Student: What is the starting design, and how does it sit? The target is a DUF2508 domain-containing protein from Eubacteriales, possibly just one domain of it: MRRKKDSLYQAKQELLREIEEVKTSLAIAHSNFDNVNDPDLVDSCIYEMTAIQYKYKYLLRRMRQFEGESTPMRSIR

The binder is this nanobody: DVQLVESGGGLVQPGGSLRLSCAASGDTISSKYMGWYRQAPGKQRELVATIWSSGSTKYADSVKGRFTISRDNAKNTVYLQMNSLRPEDTAVYYCNALDFRGPILLGQYWGQGTLVTVSS

The two are predicted to dock like this:
């Protein structure tokens, strides 16, 4: 249905945006870890990267589910 | 996955020295963040020293000037040279590794620890 296809397109674009934002956040968090000056903040940086990584994994799983829902399971690369 | 095995702990008098080793297997450490943590009885585990793949190092204030972390990528081993040891350095010392692919943390690994006792 046309309205369903438009909704799926918008949902996919939003998910792609969220993935890109998390990738950017992870790159920033990794840079902060690489450049940490205060040794008391090292574990904080590690914890932050770990948290962002969990969100990234969640979004990738959502993308797989979205692509599986939109595409026959065996046919698309 | 990397497996980490610490060695070199023992009983030493105050003012003495020890060198801890962390031998890695199953993967190389050349691209990994490596660190030493310690945990004294009844206390939380705390960071002691870290070394990035770049060779950059950081030390806890309590050990700065006395401890030196180093890595030997050819031997796949990280060291902690501990000089001027004090009773408050008594703890189980743990080796830690963070494995990255670009900004992505692939895993965090710990050794089983080696006991350092500093007692007169």
């Amino acid at each position: 249905m046309r309205r369903k296809k438009d909704s799926l397109y918008q949902a996919k674009q939003e998910l792609l945006r969220e993935i890109e934002e998390v990738k950017t956040s992870l790159a920033i968090a990794h840079s902060n870890f690489d450049n940490v000056n205060d040794p008391d903040l090292v574990d904080s940086c590690i914890y932050e990267m770990t948290a962002i990584q969990y969100k990234y994994k969640y979004l990738l799983r959502r993308m797989r589910q979205f692509e599986g829902e939109s595409t026959p399971m065996r046919s698309i690369r | 996955d990397v497996q980490l095995v610490e060695s070199g702990g023992g009983l030493v008098q105050p003012g003495g020295s020890l060198r801890l080793s962390c031998a890695a297997s199953g993967d190389t450490i050349s691209s990994k963040y490596m660190g030493w943590y310690r945990q004294a009885p009844g206390k939380q585990r705390e960071l002691v020293a870290t070394i990035w793949s770049s060779g950059s190092t950081k030390y806890a204030d309590s050990v700065k000037g006395r401890f030196t972390i180093s890595r030997d990528n050819a031997k796949n081993t990280v060291y902690l040279q501990m000089n001027s040891l004090r009773p408050e350095d008594t703890a189980v010392y743990y080796c830690n590794a963070l494995d990255f692919r670009g900004p992505i943390l692939l895993g965090q690994y710990w050794g089983q620890g080696t006991l350092v006792t500093v007692s007169s």

Tutor: It lies against a mostly helical surface. Binder Tyr33 in CDR1, Trp52 in CDR2, and Leu98 and Phe100 in CDR3 gather around target Phe33, while Pro103 and Ile104 extend CDR3's reach. In the framework, Tyr37 hydrogen-bonds to target Asp43 and Leu47 meets target Val42. Numbering is sequential along each chain, not an antibody scheme. All structures and binding effects here come from computation rather than experiment.

Student: Binder Phe100 rests against target His30, Phe33 and Met49. What does Phe100 to Ile do?

Tutor: It is predicted to be harmful, so the starting design remains the incumbent, the best so far. No reliable binding arrangement emerges. Ile is hydrophobic too, but probably cannot replace a flat ring among these side chains.

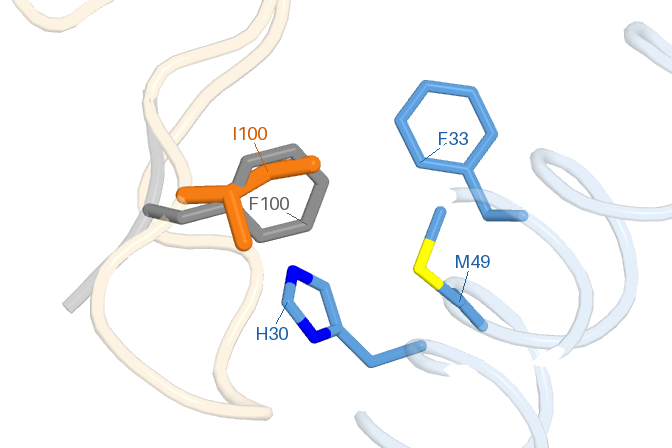
Phe100 to Ile beside target His30, Phe33 and Met49, with the old side chain gray, the new one orange and target residues blue. These views use one predicted model apiece and draw its polar contacts as dashes; some don't hold up in repeat predictions, and the text doesn't count them.

Student: What about Gly102 to Glu with Ile104 to Pro? The glycine grazes target His30, and the isoleucine contacts target Tyr56.

Tutor: The predicted effect is strongly negative, and the binder's placement becomes uncertain. Losing glycine's flexibility or adding proline's rigidity could distort CDR3, but the pair cannot be separated.

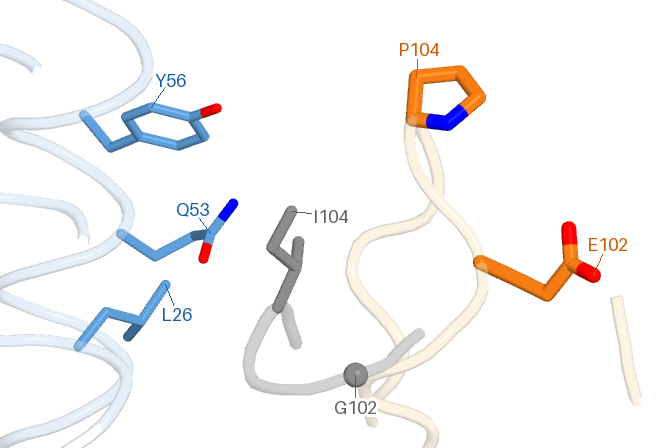
Gly102 to Glu and Ile104 to Pro, laid onto the earlier pose, with target Leu26, Gln53 and Tyr56.

Student: Binder Tyr33 touches target Phe33, and Leu105 brushes target Thr50 and Gln53. How does Tyr33 to Leu with Leu105 to Ala fare?

Tutor: It is predicted to destabilize the complex greatly, leaving no dependable pose. Losing the aromatic contact is a plausible cause, though the shorter side chain at 105 may contribute.

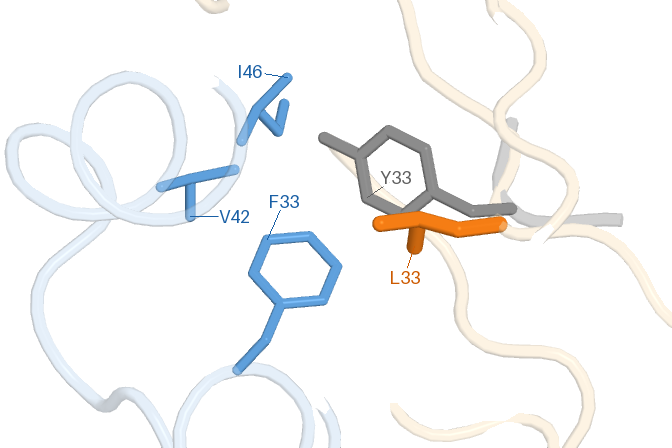
Tyr33 to Leu near target Phe33, Val42 and Ile46.

Student: And Leu105 to Met alone, at that same light contact?

Tutor: That is predicted to be helpful, and it becomes the incumbent. Met105 lies against target Met49, and its backbone hydrogen-bonds to target Gln53. The flexible, unbranched chain probably reaches nonpolar surface that leucine misses.

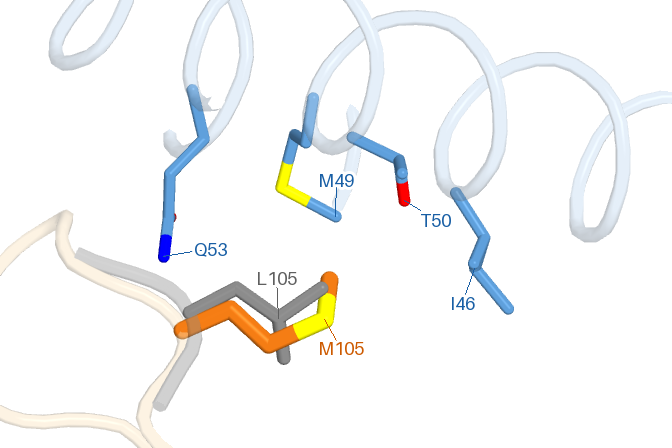
Leu105 to Met with target Ile46, Met49, Thr50 and Gln53.

Student: Binder Pro103 meets target Leu26, Ala27 and His30. Suppose Pro103 to Leu comes with Met105 to Leu, undoing that change?

Tutor: The predicted effect is negative, so Met105 stays. Leu103 keeps proline's partners, and Leu105 retains the backbone bond but loses target Met49. Binder Leu47 gains target Pro39 and Ile104 gains target Gln53, apparently without compensating. The lost methionine contact or a looser loop could be responsible.

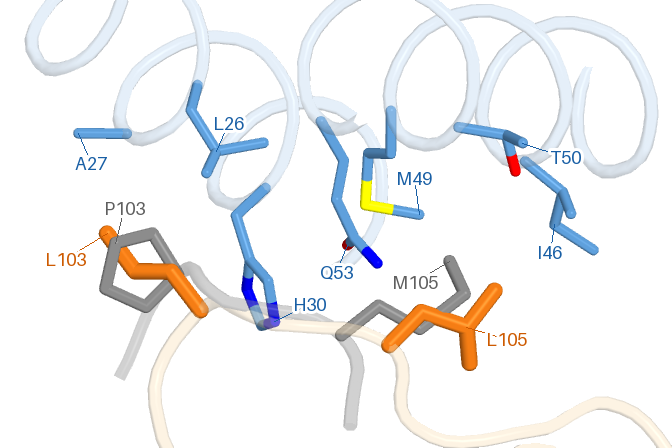
Pro103 to Leu and Met105 to Leu, with target residues including Leu26, His30, Met49 and Gln53.

Student: In CDR2, Tyr59 only skims target Pro39. What happens with Tyr59 to Ile?

Tutor: It is predicted to be harmless, with no clear gain, and is not adopted. Ile59 is just as marginal a contact, suggesting that this side chain does little at the interface.

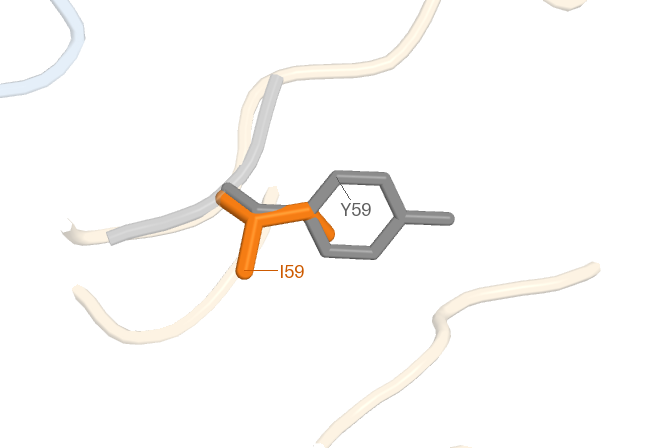
Tyr59 to Ile, with no target residue close enough to be drawn.

Student: How about Phe100 to Trp, against target His30, Phe33 and Met49?

Tutor: The mutation is predicted to destabilize the complex. Trp keeps those partners, but binder Leu98 loses target Phe33 and binder Met105 loses target Met49. The larger ring seems to crowd out its neighbours, so the incumbent keeps Phe.

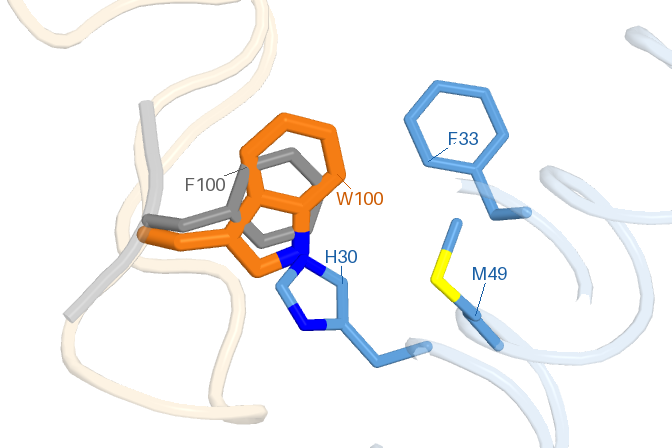
Phe100 to Trp among target His30, Phe33 and Met49.

Student: What of Tyr59 to Ala with Gly102 to Leu? The originals lightly touch target Pro39 and His30, respectively.

Tutor: Together they are predicted to be very harmful, with no trustworthy pose. Both designs replacing Gly102 fare badly, so the loop may need glycine there. Neither isolates it, though, and Ala59 could weaken the nanobody's own packing.

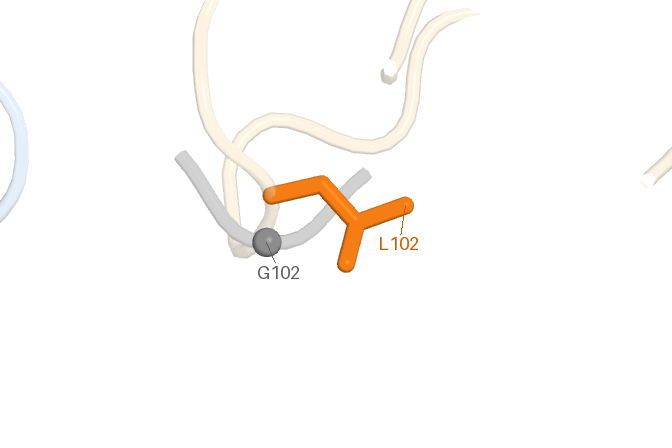
Gly102 to Leu, with no target residue near enough to be shown.

Student: And Tyr59 to Ser, by target Pro39, with Phe100 to Ala, by target His30, Phe33 and Met49?

Tutor: The predicted effect is severely negative, and the binder finds no settled position. Removing the Phe100 ring is the likelier cause, since even Ile is unfavorable there, but Ser59 may add to it.

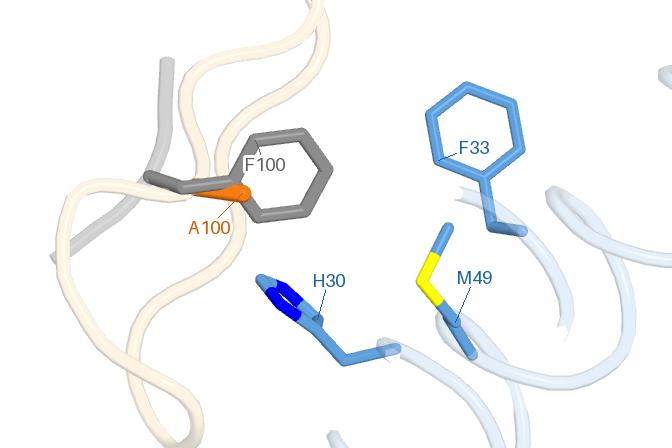
Phe100 to Ala with target His30, Phe33 and Met49.

Student: Binder Lys58 in CDR2 contacts target Asn37. What if Lys58 to Leu accompanies Tyr59 to Ile, beside target Pro39?

Tutor: This design is predicted to stabilize the complex, and both mutations enter the incumbent. Leu58 keeps target Asn37 and adds Val36, while Ile59 stays peripheral. Since Ile59 alone is neutral, Leu58 probably supplies the gain by covering the valine with a nonpolar side chain.

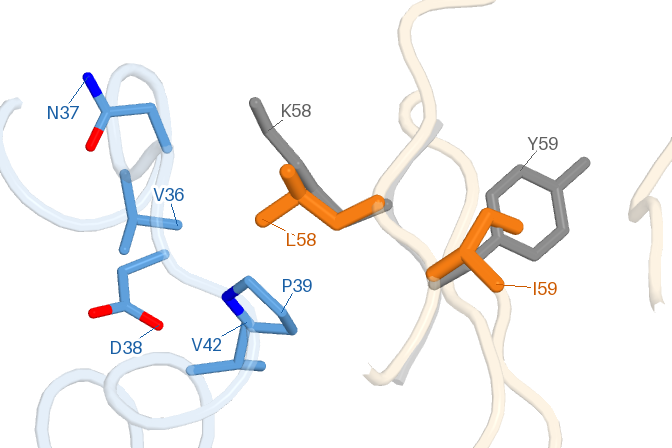
Lys58 to Leu and Tyr59 to Ile beside the target stretch from Val36 to Pro39, and Val42.

Student: What does Pro103 to Gly do, where proline meets target Leu26, Ala27 and His30?

Tutor: It is predicted to be harmful and is dropped. Gly103 makes only faint contact with target Leu26, His30 and Gln53, and a hydrogen bond from the binder's Gly102 backbone to target His30 disappears. Consecutive glycines may leave the loop too mobile, with little surface to offer.

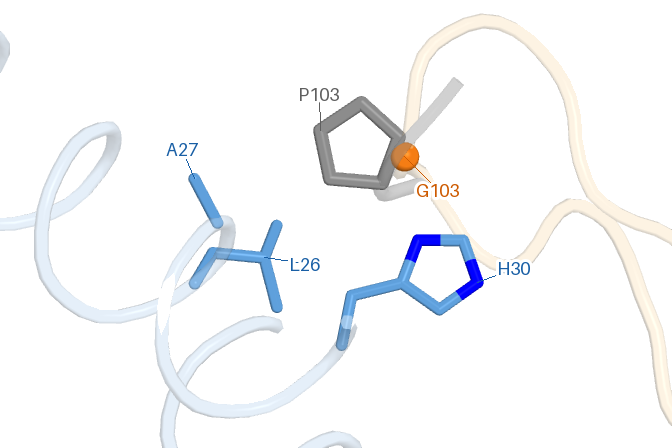
Pro103 to Gly near target Leu26, Ala27 and His30.

Student: And Pro103 to Ser at that site, with Ile104 to Thr, where isoleucine touches target Tyr56?

Tutor: The predicted effect is neutral, so the incumbent stands. Ser103 holds target Leu26 and His30, while Thr104 gives up Tyr56 and merely brushes Leu26 and Gln53. The Gly102 bond goes here too, so its loss alone hardly explains the glycine result. The contacts don't show why these losses cost so little.

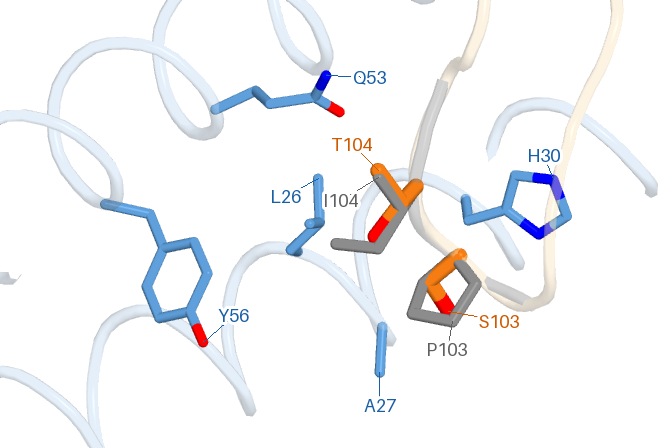
Pro103 to Ser and Ile104 to Thr, with target Leu26, Ala27, His30, Gln53 and Tyr56.

Student: In the incumbent, Tyr33 touches target Phe33 and hydrogen-bonds to target Asp34, while Leu58 covers target Val36 and Asn37. What about Tyr33 to Thr with Leu58 to His?

Tutor: That pair is predicted to be highly harmful. Thr33 still touches target Phe33 but loses the Asp34 bond. His58 keeps leucine's partners, adds target Pro39 and hydrogen-bonds to the Val36 backbone. That points toward tyrosine's lost ring and reach, though burying a polar histidine could also cost something.

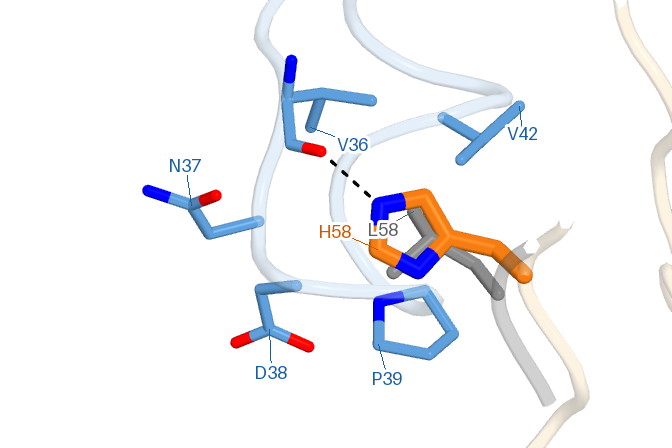
Leu58 to His with target Val36, Asn37, Asp38, Pro39 and Val42.

Student: Binder Trp52 lies against target Phe33, Asp34 and Val36. How does Trp52 to Lys come out?

Tutor: It is predicted to be harmless, though not helpful enough to adopt. Lys52 hydrogen-bonds to the backbone of target Asp34 and Val36, and binder Leu47 gains target Pro39. Backbone carbonyls are good partners for lysine's amino group, so polar bonds seem to offset the lost ring.

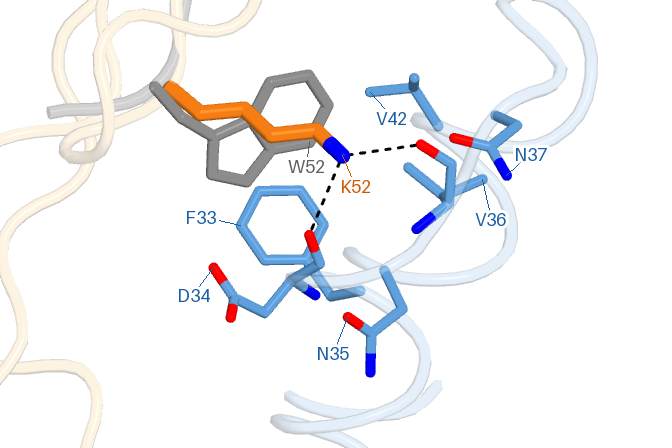
Trp52 to Lys beside the target stretch from Phe33 to Asn37, and Val42.

Student: Consider Tyr33 to Gly, Leu58 to Thr, Ile59 to Leu and Leu98 to Ile together. Leu98 contacts target Phe33 and Ile46, and the others meet target Phe33, Asp34, Val36, Asn37 and, faintly, Pro39.

Tutor: The predicted effect is heavily negative, with no credible pose. Stripping away Tyr33 fits the other poor results involving that position, but no single mutation can be blamed.

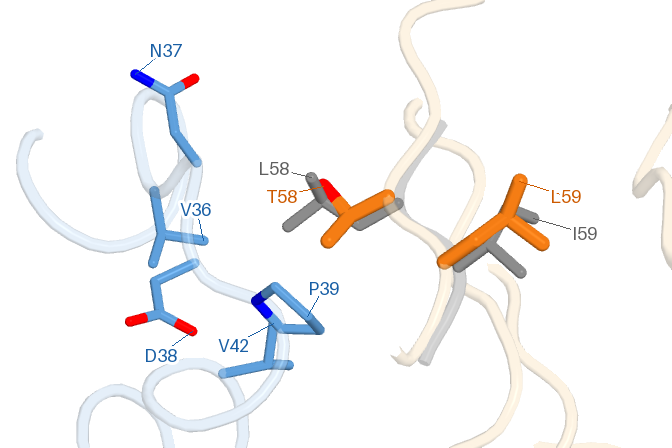
Leu58 to Thr and Ile59 to Leu near target Val36, Asn37, Asp38, Pro39 and Val42.

Student: What about combining Trp52 to Lys, Ile104 to Leu, Met105 to Leu and Gln108 to Asp? Trp52 meets target Phe33, Asp34 and Val36, Ile104 meets Tyr56, and Met105 meets Met49 and Gln53. Gln108 has no lasting contact.

Tutor: The combination is predicted to be helpful and becomes the incumbent. Lys52 again bonds to the target backbone, and Leu47 gains target Pro39. Leu104 spans target Leu26, Gln53 and Tyr56, Leu105 keeps only the backbone bond to Gln53, and Asp108 makes no steady contact. Leu104's broader coverage may outweigh the lost Met49 contact, but nothing isolates it.

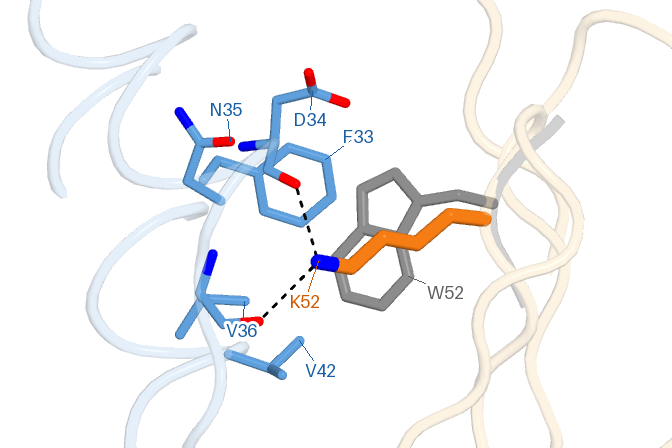
Trp52 to Lys with target Phe33, Asp34, Asn35, Val36 and Val42.

Student: And Phe100 to Ser with Leu105 to His? Phe100 still meets target His30, Phe33 and Met49, and the Leu105 backbone bonds to target Gln53.

Tutor: They are predicted to destabilize the complex sharply. Ser100 hydrogen-bonds to target His30, but His105 has no stable partner. Binder Pro103 also loses target His30, and Leu104 loses target Gln53. A small polar side chain probably cannot replace the ring's packing, although His105 may share the blame.

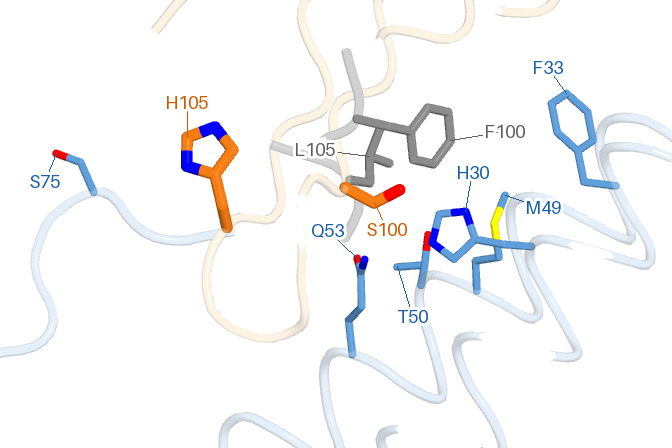
Phe100 to Ser and Leu105 to His, with target residues including His30, Phe33, Met49 and Gln53.

Student: Which design is best overall?

Tutor: The incumbent, which differs from the start by Lys52, Leu58, Ile59, Leu104 and Asp108. Its predicted binding is far better, though its modelled interface is only moderately certain. Its sequence is: DVQLVESGGGLVQPGGSLRLSCAASGDTISSKYMGWYRQAPGKQRELVATIKSSGSTLIADSVKGRFTISRDNAKNTVYLQMNSLRPEDTAVYYCNALDFRGPLLLGDYWGQGTLVTVSS

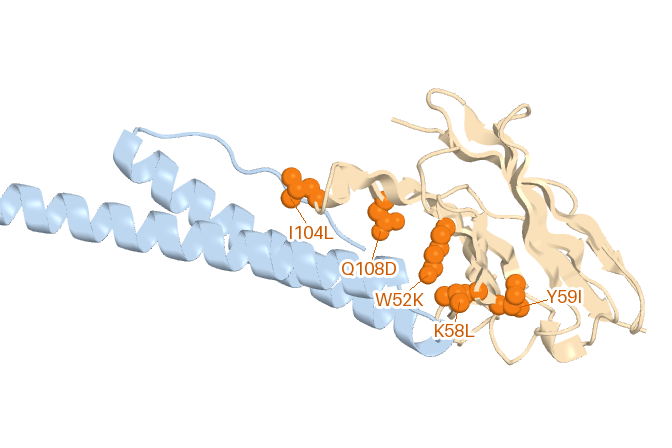
The final complex, with the target pale blue, the binder pale orange and side chains that differ from the start as orange spheres.

Student: So what does this target want from a binder?

Tutor: The predictions favor a close hydrophobic fit around target Phe33, Ile46 and Met49, supplied by binder Phe100, Leu98 and Tyr33. Position 100 prefers Phe to both Ile and Trp. Tyrosine at 33 also bonds to target Asp34, though it is never changed alone.

Along the target's Val36 and Asn37 loop, they favor Leu at binder 58, while 52 accepts either Trp for packing or Lys for backbone bonds. In CDR3, the best design has Leu104 reaching target Leu26 and Tyr56. Met helps at 105, but Leu serves alongside the other changes. Framework Tyr37 and Leu47 support the interface, untested by mutation, and binder Asp61 sits near target Asp40, a possible repulsion.

They argue against shrinking or enlarging Phe100 and against glycine at 103, and, less directly, against replacing Tyr33 or Gly102.